Biochemist: The target is a DUF2624 domain-containing protein from Bacillaceae, possibly just one domain of it: MNFIMQQLINQKINSISKEEFLQLAEKQGYPLTSQQADSVLRILRQQTINVGNKKQVEAIINQLTNETDSYVSTTVSQLFQKYSHML

The starting design is a 90-residue minibinder: SIAAIVKEQLDGHMDSLEEILRNDPPFLKFLKRSPGMTAEEKVDKLVQAVMAHIEEQEGVDLEGNAEAQAARAEFRKRVLDFLEEVLAAN

Where do they meet?

Structural biologist: Three binder helices gather around the helix near the target's N-terminus. They cover its nonpolar Phe3, Ile4, Met5, Leu8 and Ile9, along with its polar Gln7, Gln11 and Lys12. Every structure and every change in binding here comes from prediction rather than measurement.

Biochemist: The first mutant edits the binder with Pro26→Ala, Leu31→Ala and Lys45→Arg. Pro26 has no stable contact, Leu31 rests on target Leu8, and Lys45 grazes target Gln11. What happens?

Structural biologist: It ranks about the same, so the starting design stays. Ala31 loses Leu8, while Arg45 still grazes Gln11. Binder Phe30 trades target Lys12 for Leu8, perhaps compensating.

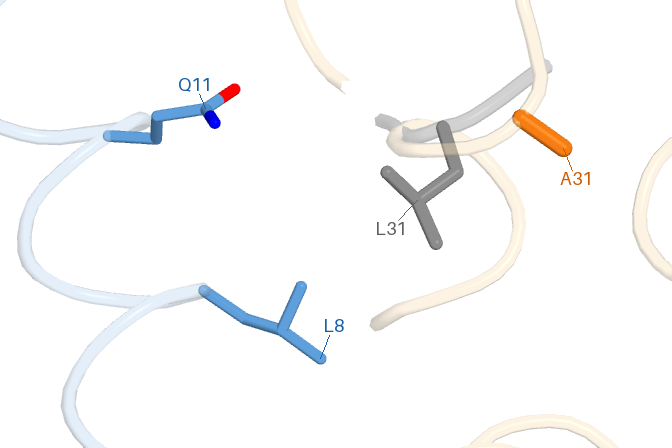
Leu31→Ala near target Leu8 and Gln11, with the old side chain gray, the new one orange and target residues blue. Only one of the repeated predictions is pictured each time, with dashes for its possible hydrogen bonds; only those that persist from model to model count as bonds in the text.

Biochemist: What about His13→Asn with Ala49→Ser? The histidine packs against target Phe3 and Ile4, the alanine against target Gln7.

Structural biologist: That pair is predicted to impair binding. There is no reliable pose to inspect, and either edit could be responsible.

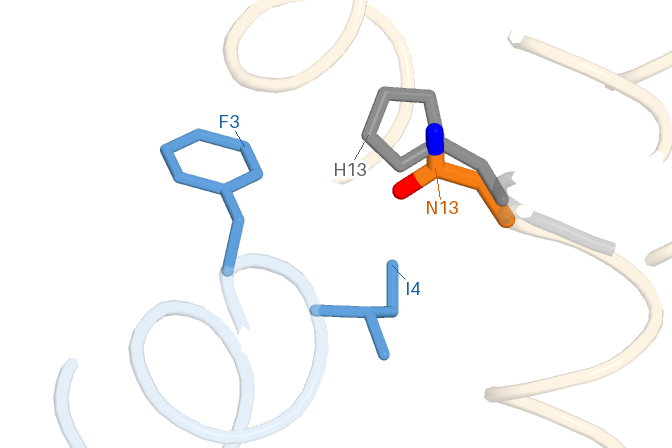
His13→Asn beside target Phe3 and Ile4.

Biochemist: And Leu17→Ala with Ala49→Gln, where the old residues touch target Ile4 and Gln7, respectively?

Structural biologist: This mutant ranks lower, and its placement is uncertain. Shortening the leucine may uncover Ile4, or glutamine may crowd Gln7.

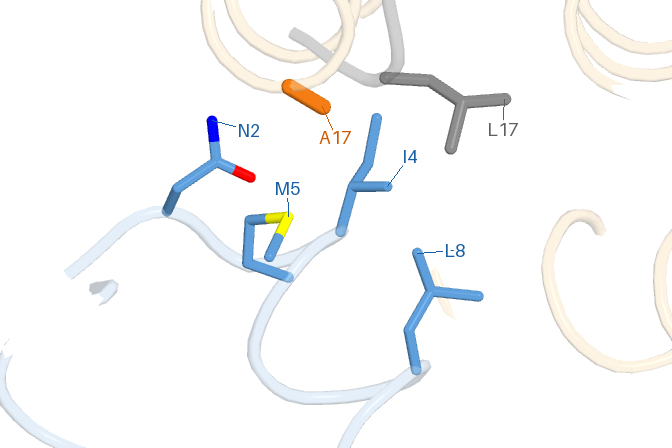
Leu17→Ala near target Ile4, Met5 and Leu8.

Biochemist: Next, His13→Leu and Lys45→Glu alter the residue on target Phe3 and Ile4 and the one brushing target Gln11.

Structural biologist: By the model, it is far less likely to bind, with no dependable pose. Leucine might suit those nonpolar neighbors, but it removes a side chain able to hydrogen-bond, while glutamate reverses a charge. Their effects can't be separated.

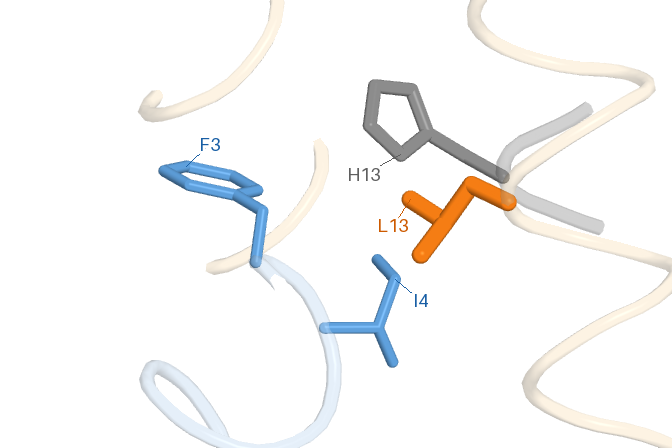
His13→Leu by target Phe3 and Ile4, with the mutant laid onto the earlier design's pose.

Biochemist: How about Pro26→Gly and Leu31→Val? Of the old residues, only the leucine has a steady contact, with target Leu8.

Structural biologist: Predicted binding is essentially unchanged, and the starting design remains the best design so far. Neither new residue holds the target. As with alanine, the Leu31 contact seems dispensable in this pose.

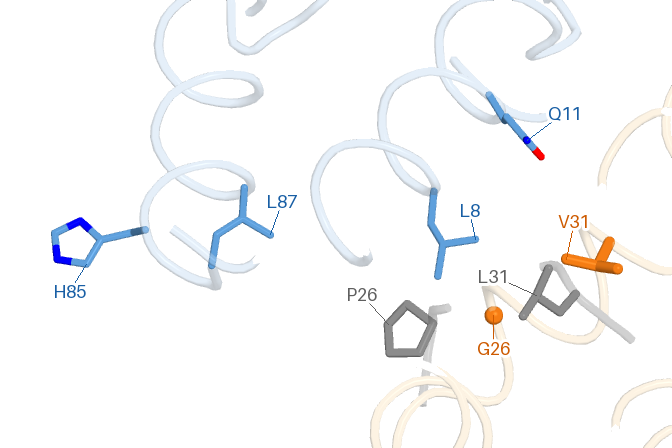
Leu31→Val and Pro26→Gly, with target Leu8, Gln11, His85 and Leu87.

Biochemist: Now take Phe27→Thr and His53→Ile. Phe27 spans target Met5, Leu8 and Ile9, and His53 lies against target Phe3.

Structural biologist: Together they are expected to reduce affinity sharply. The model finds no convincing arrangement. Threonine probably can't cover three nonpolar side chains as a ring does, though the other edit may contribute.

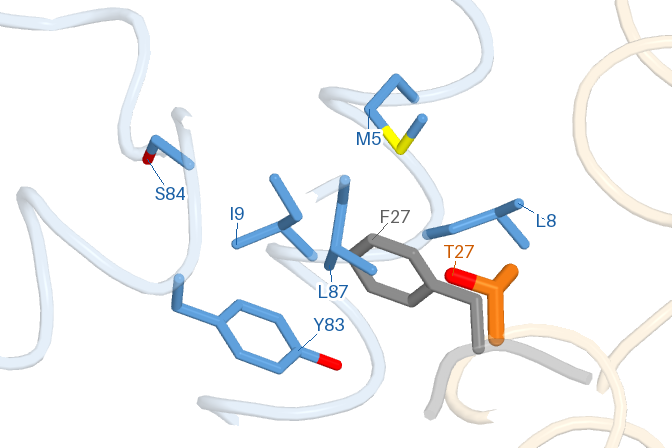
Phe27→Thr near target Met5, Leu8 and Ile9.

Biochemist: What of Ile20→Met and Ala49→Val? Ile20 contacts target Ile4 and Met5, and Ala49 sits against target Gln7.

Structural biologist: The mutant ranks far lower and has no trustworthy pose. All three Ala49 replacements have ranked lower, suggesting little room beside Gln7, but each came with another edit.

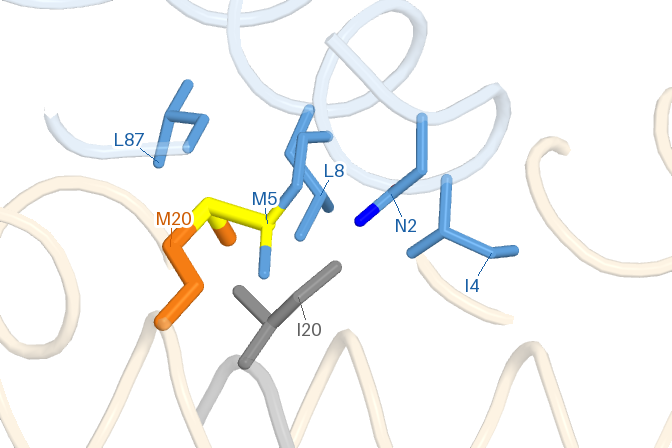
Ile20→Met near target Ile4, Met5 and Leu8.

Biochemist: Lys32→Phe and Phe82→Leu change two residues with no lasting target contact. How does that go?

Structural biologist: It is predicted to improve binding and becomes the best design so far. Phe32 packs on target Leu8, Leu82 makes no steady contact, and the pose shifts. Binder Phe30 and Arg33 gain backbone hydrogen bonds with target Lys12, and binder Leu31 reaches target Ile9. Binder Ser16 and Ile20 release target Ile4, while binder Phe27 leaves Leu8 and now lies on target Tyr83 and Met86. A ring covering nonpolar Leu8 is a plausible cause, though Leu82 could act through the binder's fold.

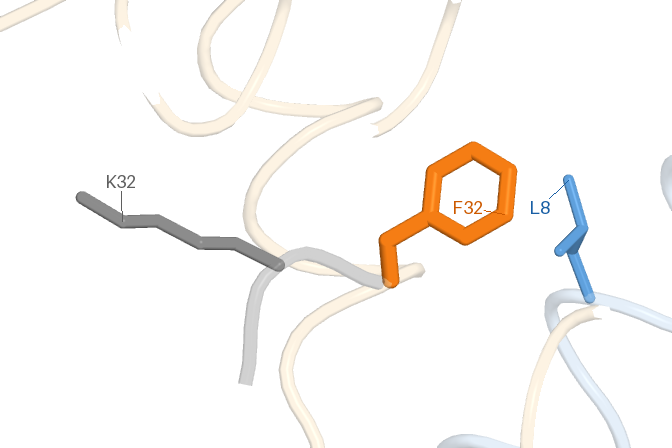
Lys32→Phe beside target Leu8, with the old binder laid onto the new pose.

Biochemist: On that design, consider Leu31→Glu and Leu46→Lys. Leu31 now touches target Leu8, Ile9 and Lys12, and Leu46 touches target Ile4 and Leu8.

Structural biologist: These are predicted to impair binding severely. No clear pose emerges, but burying charges against a nonpolar patch would cost them their favorable contacts with water.

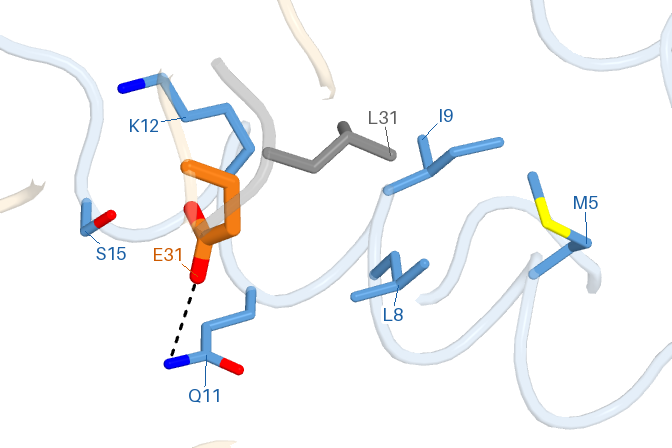
Leu31→Glu near target Leu8, Ile9 and Lys12.

Biochemist: And Phe27→Leu with Phe32→Arg? One ring lies on target Tyr83 and Met86, the other on target Leu8.

Structural biologist: Binding is less likely, by the model. Leu27 packs on target Met5 and Leu8 instead, and Arg32 has no steady partner. Both backbone hydrogen bonds to target Lys12 disappear, and the contacts resemble the starting ones. One or both rings may hold the shifted pose.

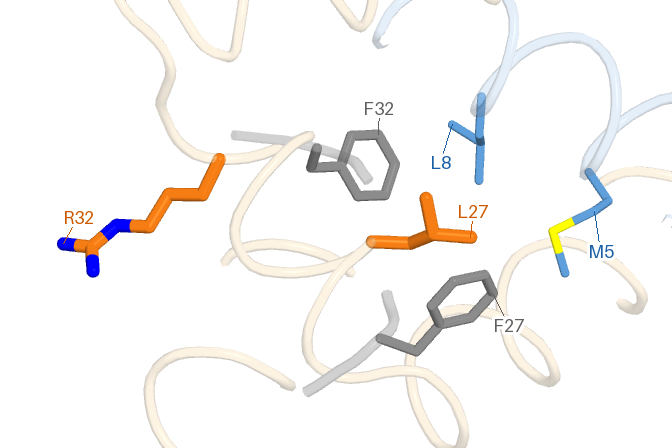
Phe27→Leu and Phe32→Arg near target Met5 and Leu8, with the old binder laid onto the new pose.

Biochemist: Then come Leu31→Pro and Leu46→Tyr, replacing the leucines that between them cover target Ile4, Leu8, Ile9 and Lys12.

Structural biologist: That mutant ranks much lower, without a credible pose. Proline may distort the binder's second helix, and tyrosine may be too bulky for the leucine's space.

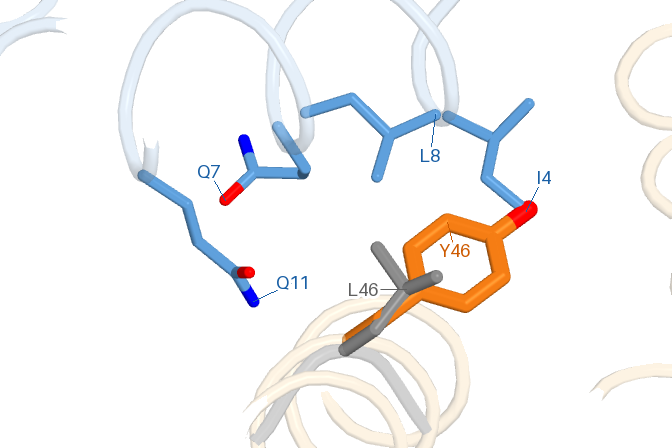
Leu46→Tyr near target Ile4, Gln7, Leu8 and Gln11, with the mutant laid onto the earlier design's pose.

Biochemist: What about His53→Lys and Phe75→Tyr? His53 leans on target Phe3, and Phe75 just reaches target Ile4.

Structural biologist: The ranking hardly moves, so neither edit is kept. Both contacts persist, lysine's carbon chain presumably standing in for the ring. Binder Leu46 and Val50 lose packing, perhaps offset as binder Ser16 meets Ile4 and Phe30 meets target Leu24.

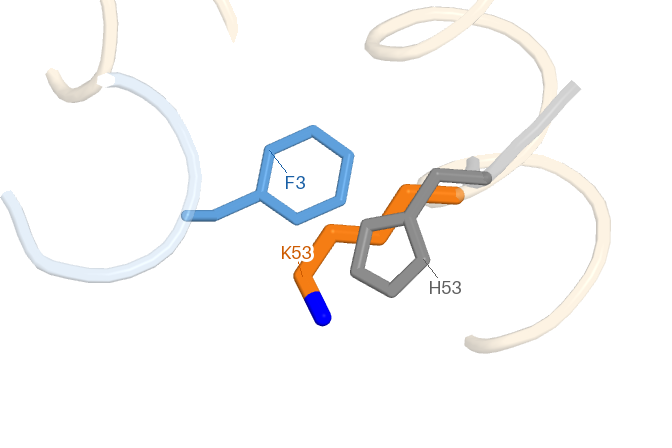
His53→Lys beside target Phe3.

Biochemist: Next are Leu28→Lys and Phe30→Ile. Leu28 skims target Leu8, while Phe30 packs on target Lys12 and makes a backbone hydrogen bond with it.

Structural biologist: They are expected to reduce affinity. Lys28 has no steady contact, and Ile30 keeps the hydrogen bond but loses the packing. A broad ring may cover the carbon chain of Lys12 better, although the new charge at position 28 could also matter.

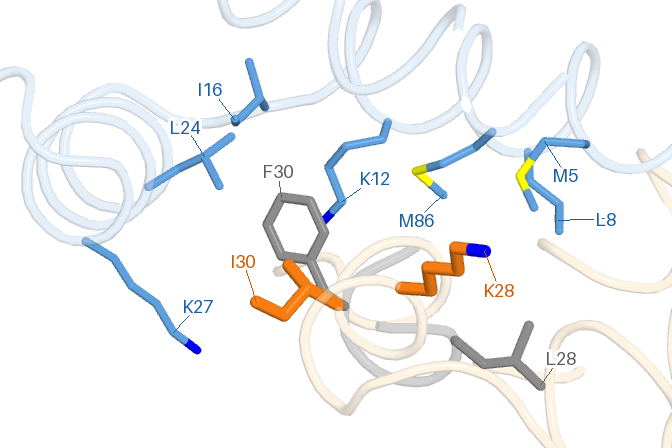
Leu28→Lys and Phe30→Ile, with target Leu8, Lys12 and Leu24.

Biochemist: How do Leu28→Pro and His53→Trp fare, given the leucine's light touch on target Leu8 and the histidine's packing on target Phe3?

Structural biologist: The model makes binding far less likely and settles on no firm pose. Proline could break the second helix, or tryptophan could crowd Phe3.

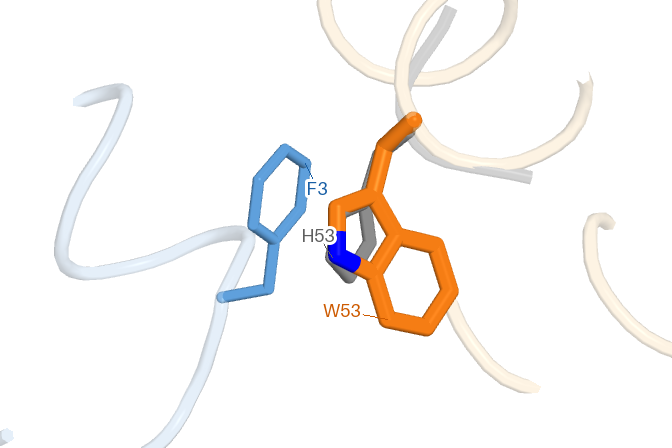
His53→Trp beside target Phe3.

Biochemist: Now Phe30→Met and Arg33→Glu. Both old residues form backbone hydrogen bonds with target Lys12. Phe30 also packs on it, and Arg33 makes a salt bridge with target Glu20.

Structural biologist: This ranks lower. Met30 retains the hydrogen bond without the packing, as isoleucine did, and Glu33 loses both its interactions. Repulsion from Glu20 is plausible, but the missing ring may share the blame.

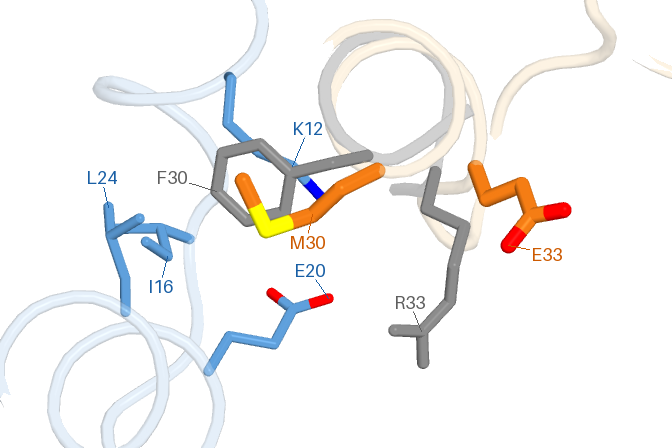
Phe30→Met and Arg33→Glu near target Lys12, Ile16, Glu20 and Leu24.

Biochemist: What about His13→Asn with Lys42→Phe? His13 touches target Phe3 and Ile4, and Lys42 has packing and a backbone hydrogen bond with target Gln11.

Structural biologist: The pair is expected to enhance affinity, and both edits join the best design so far. Asn13 gives up Phe3 but packs on Ile4 and hydrogen-bonds to its backbone. Phe42 loses the hydrogen bond but covers target Leu8 as well as Gln11, and binder Phe75 now packs on Ile4. Asn13 ranked lower alongside Ser49, so its value may depend on context, or Phe42 may supply the gain.

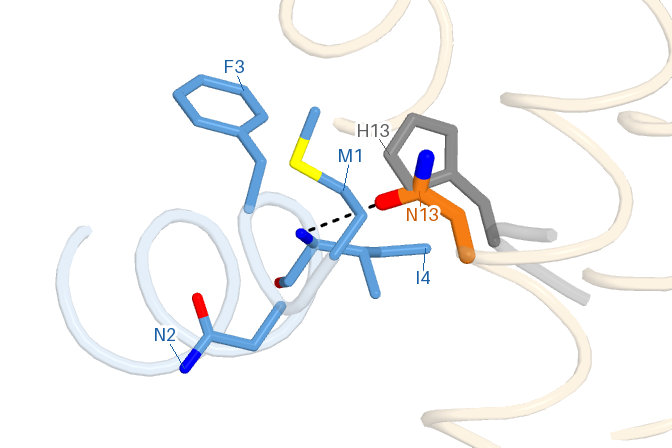
His13→Asn near target Asn2, Phe3 and Ile4.

Biochemist: From there, take Ile20→Ala, Ser34→Asn and Val60→Gln. Ile20 contacts target Met5, while the other two sit in loops without steady target contacts.

Structural biologist: This mutant ranks higher, and all three edits carry forward. Ala20 still packs on Met5, Asn34 brushes target Gln11, and Gln60 stays clear. Binder Lys45 gains a hydrogen bond to Gln11, while binder Leu46 releases target Ile4. A smaller residue at position 20 may let the helices settle, consistent with the methionine mutant, but the contacts don't single out a cause.

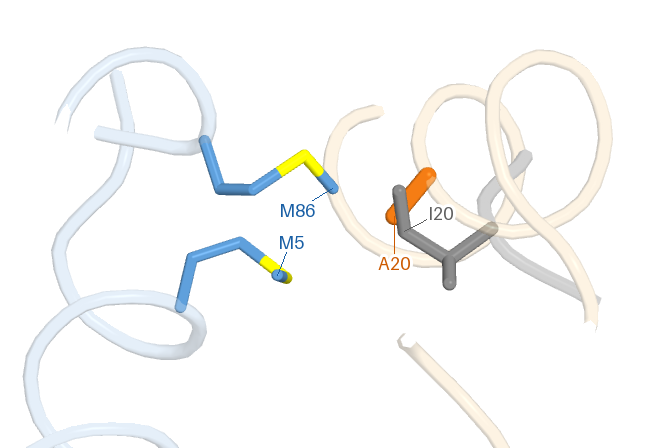
Ile20→Ala near target Met5 and Met86.

Biochemist: And Phe27→Ile, Leu28→Tyr and Phe42→Thr? Phe27 rests on target Tyr83 and Met86, Leu28 grazes target Leu8, and Phe42 covers Leu8 and target Gln11.

Structural biologist: They are predicted to impair binding greatly. Ile27 keeps both partners and Tyr28 packs on target Met5, but Thr42 loses Leu8 and only skims Gln11. The hydrogen bond from binder Lys45 also goes. Uncovering Leu8 may be costly, though no edit is isolated.

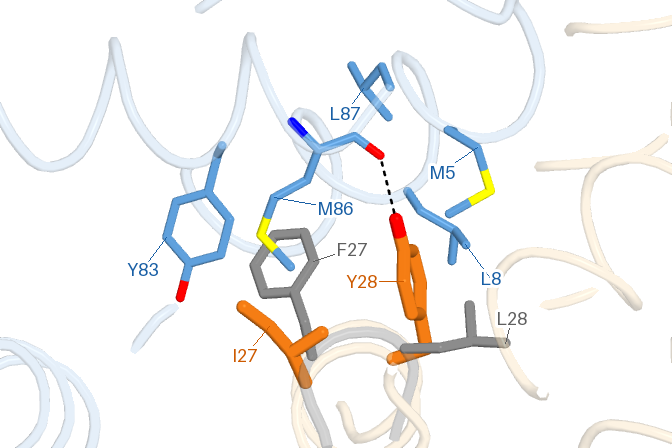
Phe27→Ile and Leu28→Tyr near target Met5, Leu8, Tyr83 and Met86.

Biochemist: Which design is best overall?

Structural biologist: The one carrying His13→Asn, Ile20→Ala, Lys32→Phe, Ser34→Asn, Lys42→Phe, Val60→Gln and Phe82→Leu. It ranks far higher than the start, with a confidently predicted interface: SIAAIVKEQLDGNMDSLEEALRNDPPFLKFLFRNPGMTAEEFVDKLVQAVMAHIEEQEGQDLEGNAEAQAARAEFRKRVLDLLEEVLAAN

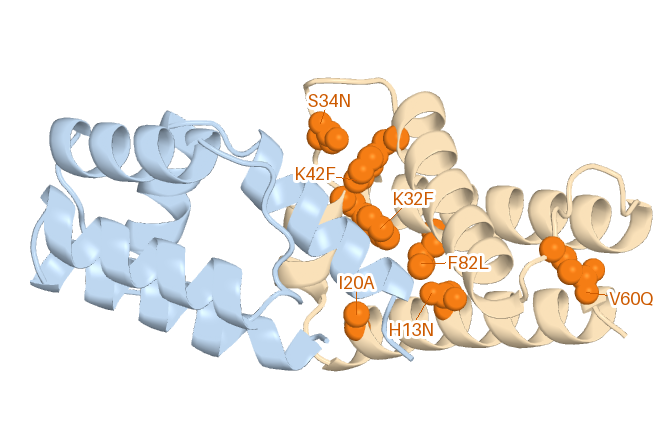
The final complex, with the target pale blue, the binder pale orange and side chains that differ from the start as orange spheres.

Biochemist: So what does this target want from a binder?

Structural biologist: The predictions favor nonpolar cover for its N-terminal helix. Binder Leu31, Phe32, Phe42 and Leu46 surround target Leu8, while binder Leu17, Val50 and Phe75 pack on target Ile4. They also favor rings at binder position 27, against target Tyr83 and Met86, and position 30, against target Lys12 and Leu24. Small alanines seem to suit positions 20 and 49, facing target Met5 and Gln7, and histidine or lysine serves at 53, against target Phe3.

Hydrogen bonds complete the modelled interface: binder Asn13 to the backbone of target Ile4, Lys45 to target Gln11, and the backbone bonds of Phe30 and Arg33 with target Lys12. The predictions argue against charges facing Leu8, an acid facing target Glu20, prolines at binder positions 28 and 31, and extra bulk at 46 or 49. Since edits always came in groups, each single-position preference remains an inference.